# Mutating a minibinder against a plant autophagy-related protein

The target, an autophagy-related protein from malvids: MQIIVEKAVKSDVPDLDQKKYLVPADLTVGQFVHVVRKRIKLSAEKAIFVFVNNTLPSTAALMSAIYEENKDEDGFLYLTYSGEHTFGVNSQ

The starting binder, 88 residues long: SRFEEFFRILKAKNLAEAHAKAREVVDLVARERGARLLSFEAEGDQVKAVLAKFSDPNIHIFVDFIFDPGGKIIMLTIDERYVSPEEQ

Folding the sequences together gives this model.
């Protein structure tokens, strides 16, 4: 399944070097968050949060379930990462 | 789809097998995209490969893999971009 990952507006975490990711159907949200942390080279003490439609999914949820429920009409699942657990606070 | 076939190829029981399977996918990508292998680096839970297109050797294809400790594929990226001679 194909995923596009973007940084939340005004988050101070590092940028990703690539936005498009191919992941297997049986990957959990928690495992995918681990991938994002590894790619942005985030310090172990810093938090990262991955959002779907401004909502934090369960880390035990399957990425395939998230994908089927939330994929865009172009066939991509769009996710946002942030260093803050409250999405979009400063963009209102 | 092509990505489902890649994930089927990438089924492995340990990291050493995962690296070998990643090489199979890289070779397939090279053949499909008309490119030659420039580098293949496999270390622990990551594999990074770089290909250069025959049509324009300044166009590189970056193929990156991340595995879990048991050799299960968790991420694949394939990115084709122009690389200036200064960057090479």
């Amino acid at each position: 399944m194909q995923i596009i990952v973007e940084k939340a507006v005004k988050s101070d975490v590092p940028d990703l070097d690539q936005k498009k990711y191919l992941v297997p159907a049986d990957l959990t949200v928690g495992q995918f968050v681990h991938v994002v942390r590894k790619r942005i080279k985030l310090s172990a003490e810093k938090a990262i949060f991955v959002f779907v439609n401004n909502t934090l999914p369960s880390t035990a949820a399957l990425m395939s379930a998230i994908y089927e429920e939330n994929k865009d009409e172009d066939g991509f699942l769009y996710l946002t990462y942030s260093g803050e657990h409250t999405f979009g606070v400063n963009s209102q | 789809s092509r990505f489902e076939e890649f994930f089927r190829i990438l089924k492995a029981k340990n990291l050493a097998e995962a690296h070998a399977k990643a090489r199979e996918v890289v070779d397939l990508v090279a053949r499909e995209r008309g490119a030659r292998l420039l580098s293949f680096e496999a270390e622990g839970d990551q594999v990074k490969a770089v290909l250069a297109k025959f049509s324009d050797p300044n166009i590189h294809i970056f193929v990156d893999f991340i595995f879990d400790p048991g050799g299960k594929i968790i991420m694949l990226t394939i990115d084709e971009r122009y690389v200036s001679p200064e960057e090479q």

The site spans target strands (M1, Q2 and K20 to V23), a helix (H34, V35, K38 and R39) and loops (Q18, P24, D26 and L27), mixing hydrophobic and charged side chains. The binder meets it with its first helix, strands 2 to 4 and nearby loops.

All structures here are computed, and every outcome comes from comparing predicted interfaces rather than from measurement. Each design adds one mutation to the working design, the best sequence so far.

## 1. D to E at position 45

The binder's loop residue D45 forms a salt bridge with target K38. What happens when the acid is one carbon longer?

Result: The mutation is predicted to be neutral, and D45 stays. E45 makes no steady target contact, which suggests that the salt bridge contributes little.

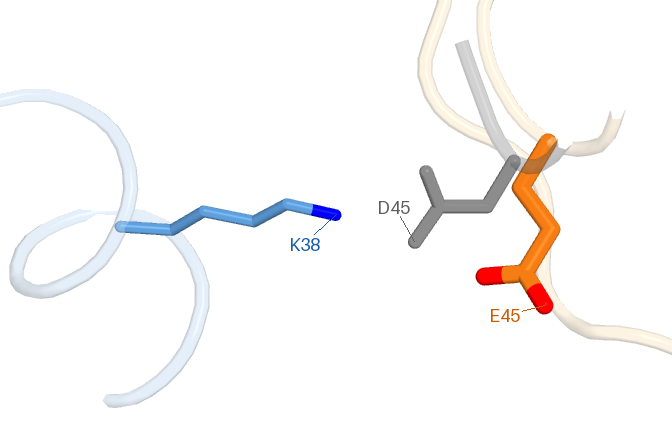
D to E at position 45, with the old side chain in gray, the new one in orange and target K38 in blue. The close-ups each come from a single predicted structure, whose polar contacts are dashed; a bond that most other predictions lack is treated as absent in the text.

## 2. I to V at position 61

I61, on binder strand 3, has no consistent contact with the target. Does trimming it by one carbon matter?

Result: The design ranks about the same, so I61 remains. Valine makes no lasting contact either, and probably serves the strand much as isoleucine does.

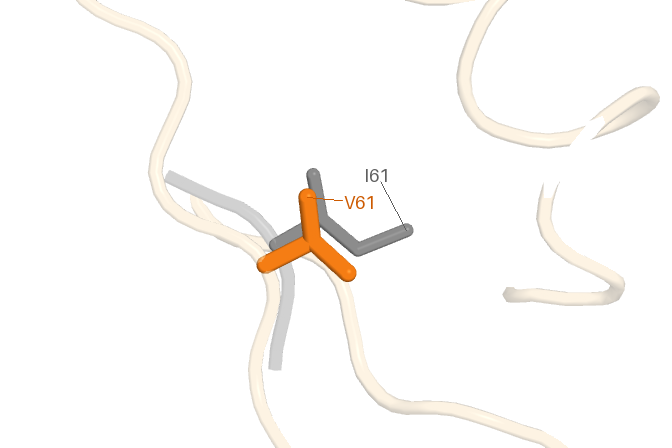
I to V at position 61, with no target residue close enough to draw.

## 3. F to P at position 7

F7, in the binder's first helix, rests against target L22, V23 and P24. How does proline fare here?

Result: It ranks lower, and F7 is retained. The binder is not placed with confidence, leaving its contacts unknown. Proline removes the aromatic ring and a backbone NH, so it may harm both packing and helix.

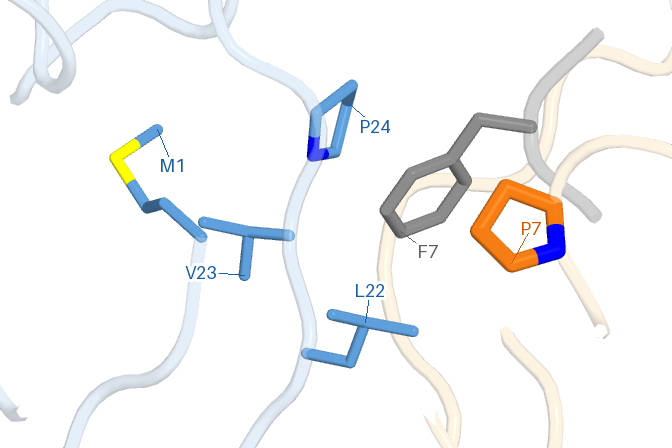
F to P at position 7, near target M1, L22, V23 and P24.

## 4. M to F at position 75

M75, on binder strand 4, lies against target Y21 and V35. What does an aromatic ring do in its place?

Result: The prediction is deleterious, and M75 stays. No reliable arrangement of the complex emerges. Flexible methionine may fit a space that a rigid, wider ring cannot.

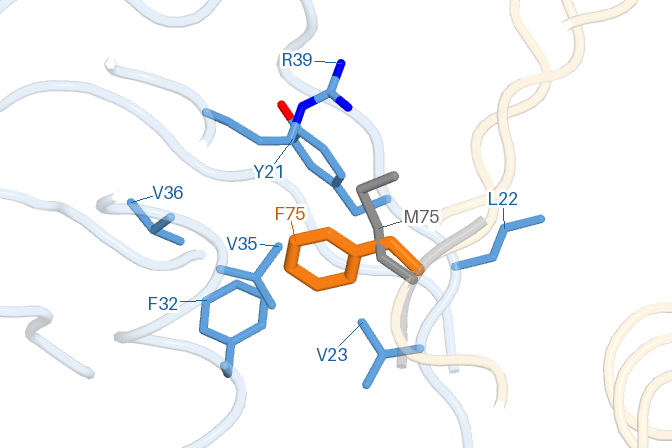
M to F at position 75, among target residues including Y21, F32, V35 and R39.

## 5. F to I at position 7

The binder's F7 covers target L22, V23 and P24. What follows if it becomes isoleucine, also hydrophobic but smaller and branched?

Result: This design ranks below the working design and is set aside. Its binding geometry is uncertain, but hydrophobic character alone seems insufficient here. The ring's size or shape probably matters.

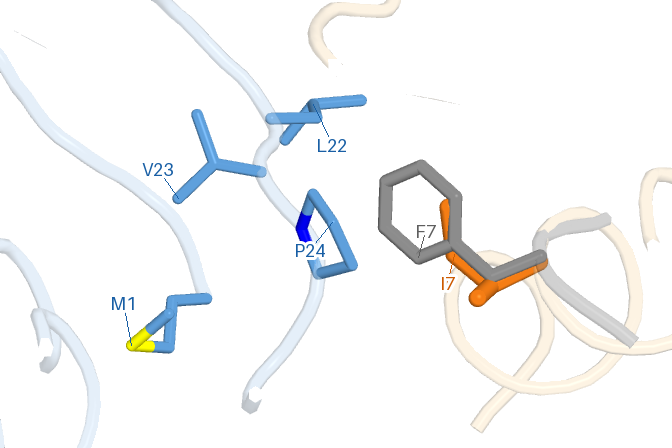
F to I at position 7, beside target M1, L22, V23 and P24.

## 6. L to Q at position 76

L76, on binder strand 4, packs against target L22, and their backbones share a hydrogen bond. What is the effect of a polar side chain?

Result: Glutamine is predicted to be deleterious and is not kept. The complex cannot be modelled confidently. Since glutamine can still make backbone hydrogen bonds, the likelier cost is poorer hydrophobic packing.

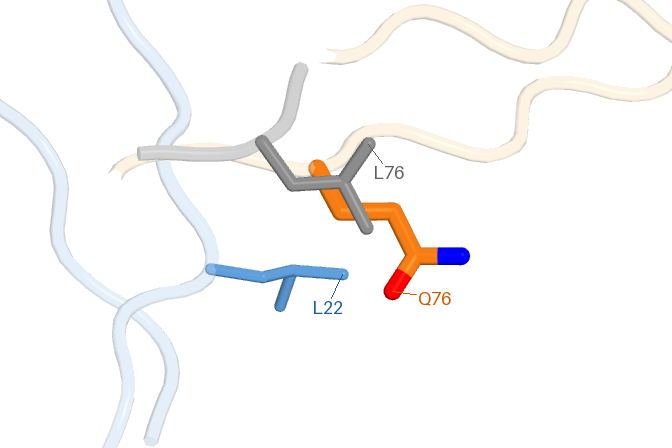
L to Q at position 76, next to target L22.

## 7. I to L at position 66

I66, on binder strand 3, touches K38 of the target helix. Does moving the side chain's branch point change the ranking?

Result: The design ranks higher, and L66 enters the working design. Leucine still touches K38, while binder T77 stops packing against target Q18. These contacts do not explain the gain, though leucine may sit more comfortably against the helix.

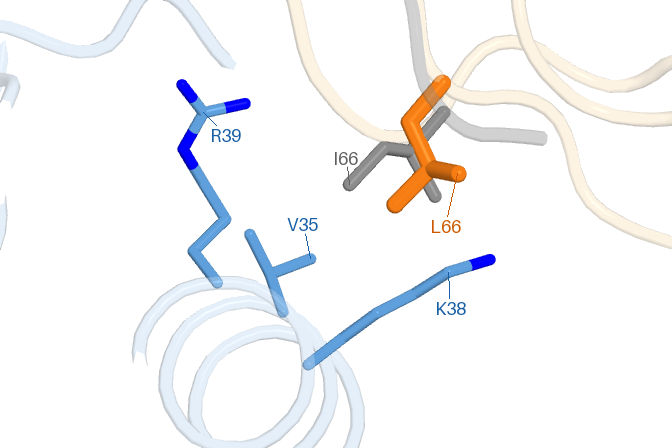
I to L at position 66, facing target V35, K38 and R39.

## 8. F to V at position 7

The ring of binder F7 spans target L22, V23 and P24. How does the much shorter valine compare?

Result: Valine ranks lower, so F7 stays. V7 has no steady hold on the target. Binder F3 leaves target Q2 and picks up V23 and P24, while binder L66 gains target V35. F3 appears to cover part of the vacated surface without making up for the loss.

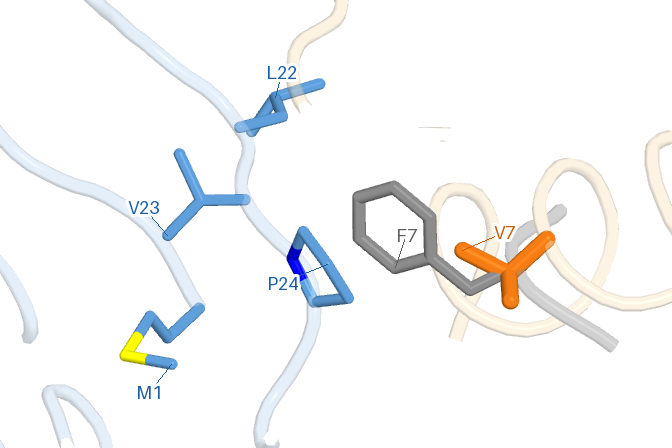
F to V at position 7, with target M1, L22, V23 and P24.

## 9. L to P at position 76

Binder L76 meets target L22 through both side-chain packing and a backbone hydrogen bond. What does proline do to this pairing?

Result: The mutation is predicted to be strongly deleterious and is dropped. No dependable placement of the binder is found. Proline lacks a backbone NH and fits poorly in strands, so it probably disrupts the pairing itself.

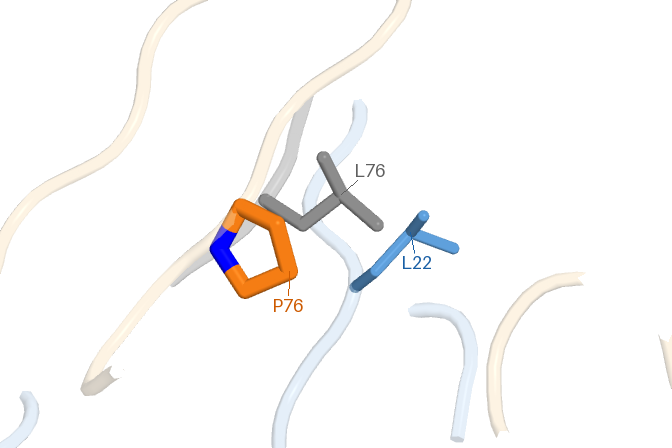
L to P at position 76, beside target L22.

## 10. L to F at position 66

In the working design, L66 leans on target K38. What comes of a larger hydrophobic side chain?

Result: The ranking falls, and L66 is kept. F66 reaches target V35 as well as K38, and binder T77 gains a hydrogen bond to target Q18. The added contacts do not account for the decline; perhaps the ring fits awkwardly against the helix.

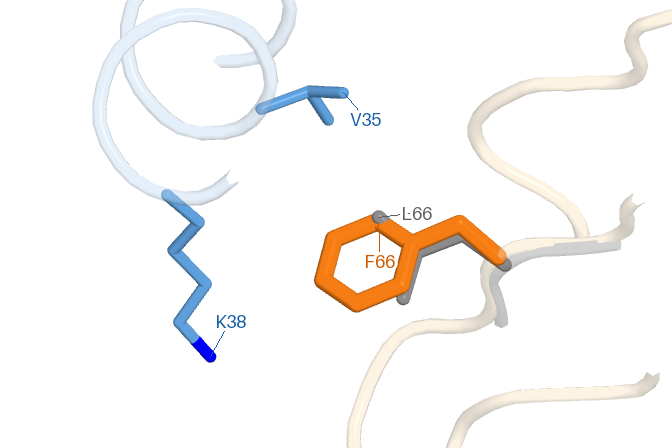
L to F at position 66, near target V35 and K38.

## 11. D to Y at position 45

Binder D45 pairs its charge with target K38. How does the loop respond to a large, uncharged aromatic residue?

Result: Tyrosine is predicted to be deleterious, leaving D45 in place. Y45 finds no stable target contact. Glutamate loses the same salt bridge without penalty, so the bulky ring is the more likely cause.

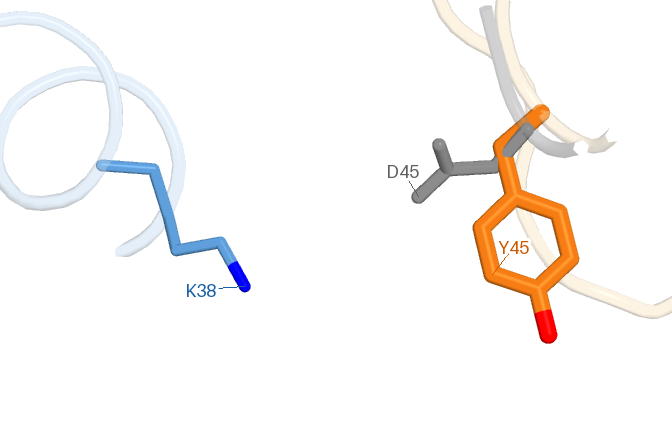
D to Y at position 45, with target K38.

## 12. L to I at position 76

Binder L76 sits against target L22, with a hydrogen bond between their backbones. What changes with its isomer, isoleucine?

Result: The prediction is beneficial, and I76 is carried forward. Both interactions with L22 persist, so no new contact explains the gain. Isoleucine branches at its beta carbon and favors strands, which may steady the pairing while preserving hydrophobic packing.

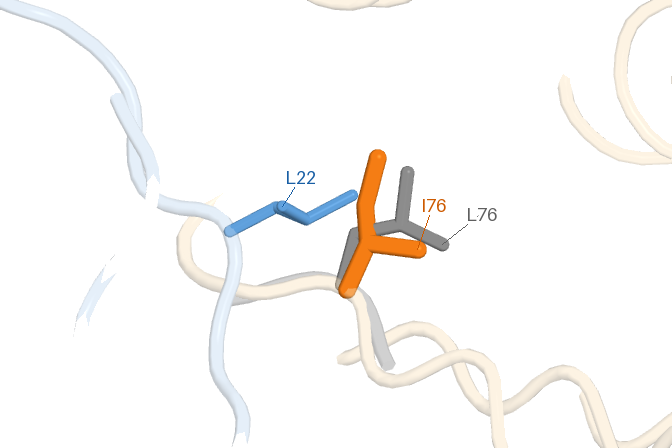
L to I at position 76, alongside target L22.

## 13. L to S at position 66

In the current working design, L66 is modelled against target V35. What happens with a small, polar serine?

Result: The design ranks lower and is not adopted. S66 keeps no regular contact with the target, probably because it is too short and polar to pack against the helix.

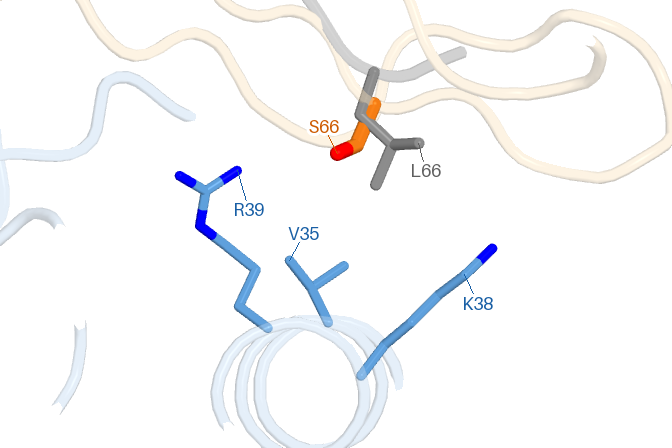
L to S at position 66, near target V35, K38 and R39.

## 14. F to E at position 3

F3, in the binder's first helix, contacts target Q2 and L22. What is the effect of exchanging its ring for an acid?

Result: Glutamate is predicted to be beneficial, and E3 joins the working design. It touches the same residues, so the contacts leave the gain unexplained. One possibility is that a negative charge near the start of a helix interacts favorably with the helix dipole.

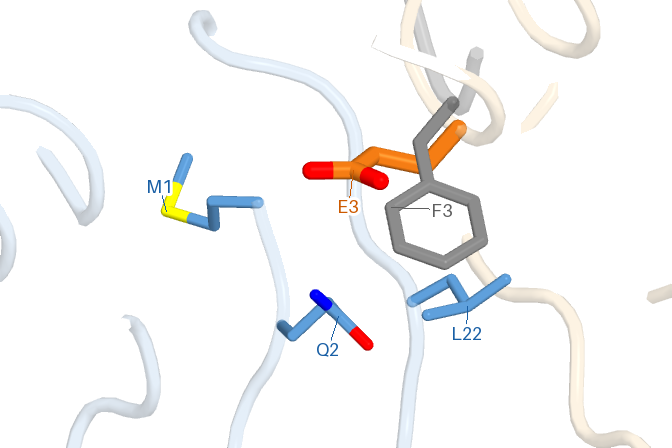
F to E at position 3, beside target M1, Q2 and L22.

## 15. D to H at position 45

Binder D45 still forms its salt bridge with target K38. How does histidine, with its small polar ring, compare?

Result: The ranking is essentially unchanged, and D45 stays. H45 has no persistent target contact, again suggesting that the bridge is dispensable. Histidine may be easier to accommodate than the larger tyrosine.

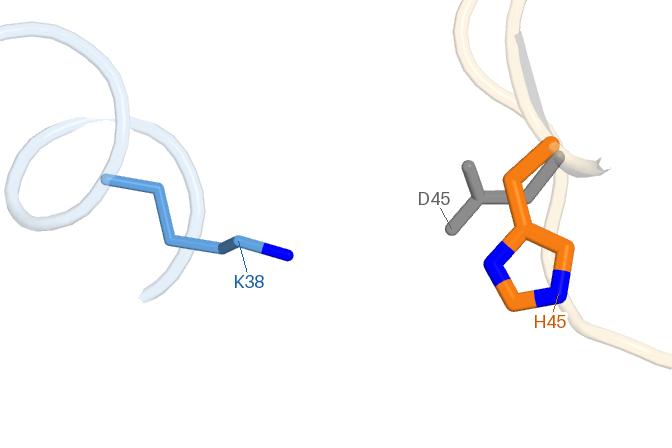
D to H at position 45, near target K38.

## 16. D to Q at position 45

Glutamine can form hydrogen bonds but lacks the charge that binder D45 offers target K38. Where does this design rank?

Result: It is about level with the working design, which keeps D45. Q45 does not engage the target steadily. This loop position seems to accept several polar residues whether or not they reach K38.

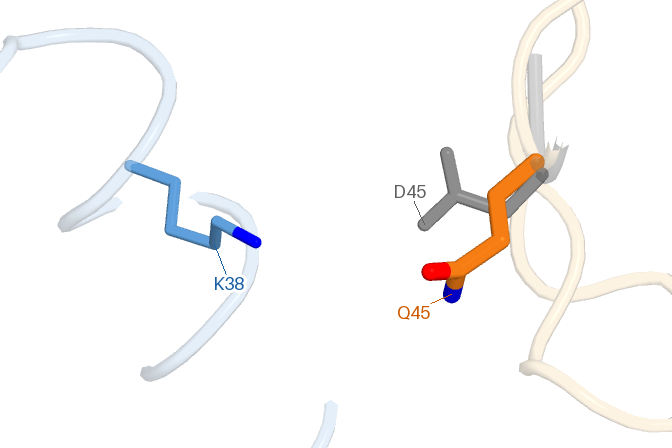
D to Q at position 45, with target K38.

## 17. I to L at position 74

I74, on binder strand 4, touches target L27 in the working design. What does leucine do here?

Result: Leucine ranks higher and is carried forward. L74 contacts both L27 and V35 of the target. Binder L66 also gains V35 and binder M75 gains target R39, while binder E3 loses target Q2. Leucine's shape may let the binder's sheet settle better against the target helix.

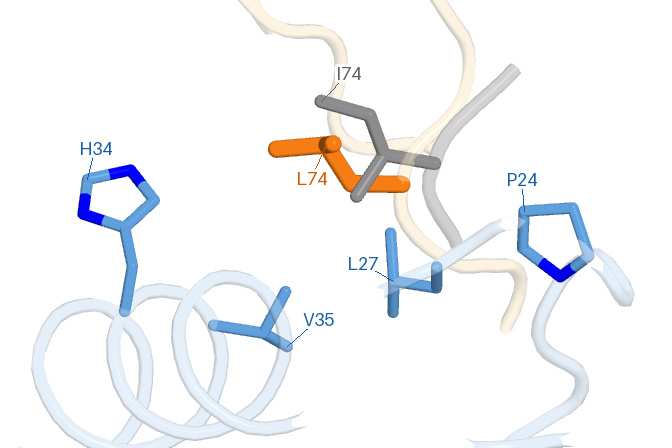
I to L at position 74, among target P24, L27, H34 and V35.

## 18. I to P at position 73

I73, in the binder loop before strand 4, only grazes target P24. What follows from placing proline here?

Result: The mutation is predicted to be neutral, and I73 remains. P73 likewise just brushes P24, while binder E3 and F6 register new packing against target L22. The loop probably tolerates proline because it asks less of the backbone than a helix or paired strand does.

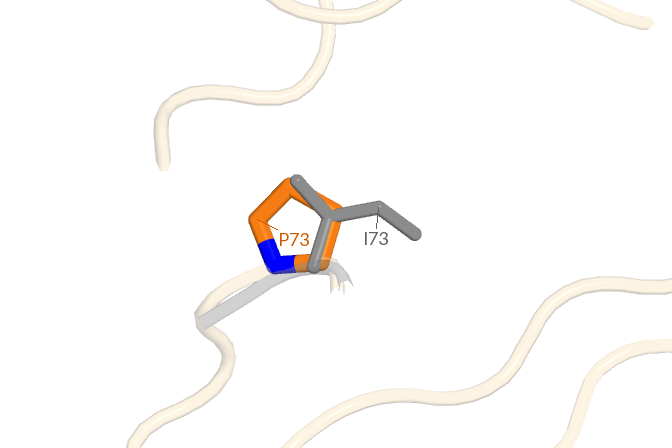
I to P at position 73, with no target residue near enough to be shown.

## The best design and what the target wants

The best design combines F to E at position 3, I to L at position 66, I to L at position 74 and L to I at position 76. It ranks far higher than the start, and its interface is predicted with confidence.

Its sequence: SREEEFFRILKAKNLAEAHAKAREVVDLVARERGARLLSFEAEGDQVKAVLAKFSDPNIHIFVDFLFDPGGKILMITIDERYVSPEEQ

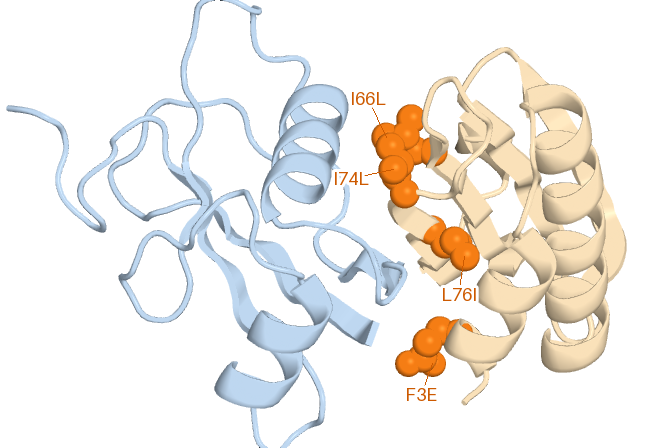
The whole final complex, with the target in pale blue, the binder in pale orange and side chains that differ from the start as orange spheres.

The predictions favor a hydrophobic interface built around binder strand 4. Position 76 pairs with the backbone of target L22 and does best with isoleucine among the residues tried. Methionine at 75 lies against target Y21, V35 and R39, and leucine at 74 covers target L27 and V35. Beyond this strand, leucine at 66 meets target V35 and K38, and phenylalanine at 7 covers target L22, V23 and P24. Shape appears to matter even at equal size, since leucine is preferred at 66 and 74 but isoleucine at 76.

Polar contacts surround this core. Binder D64 pairs with target R39, binder K72 with target D26 and binder D79 with target Q18, although no mutation tests their importance. The salt bridge from binder D45 to target K38 appears optional. Glutamate is favored over phenylalanine at binder position 3, even though it has no steady target contact in the final complex.

In the binder, the predictions disfavor proline at 7 and especially at 76, smaller aliphatic residues at 7, the polar replacements serine at 66 and glutamine at 76, and large aromatic rings at 45, 66 and 75.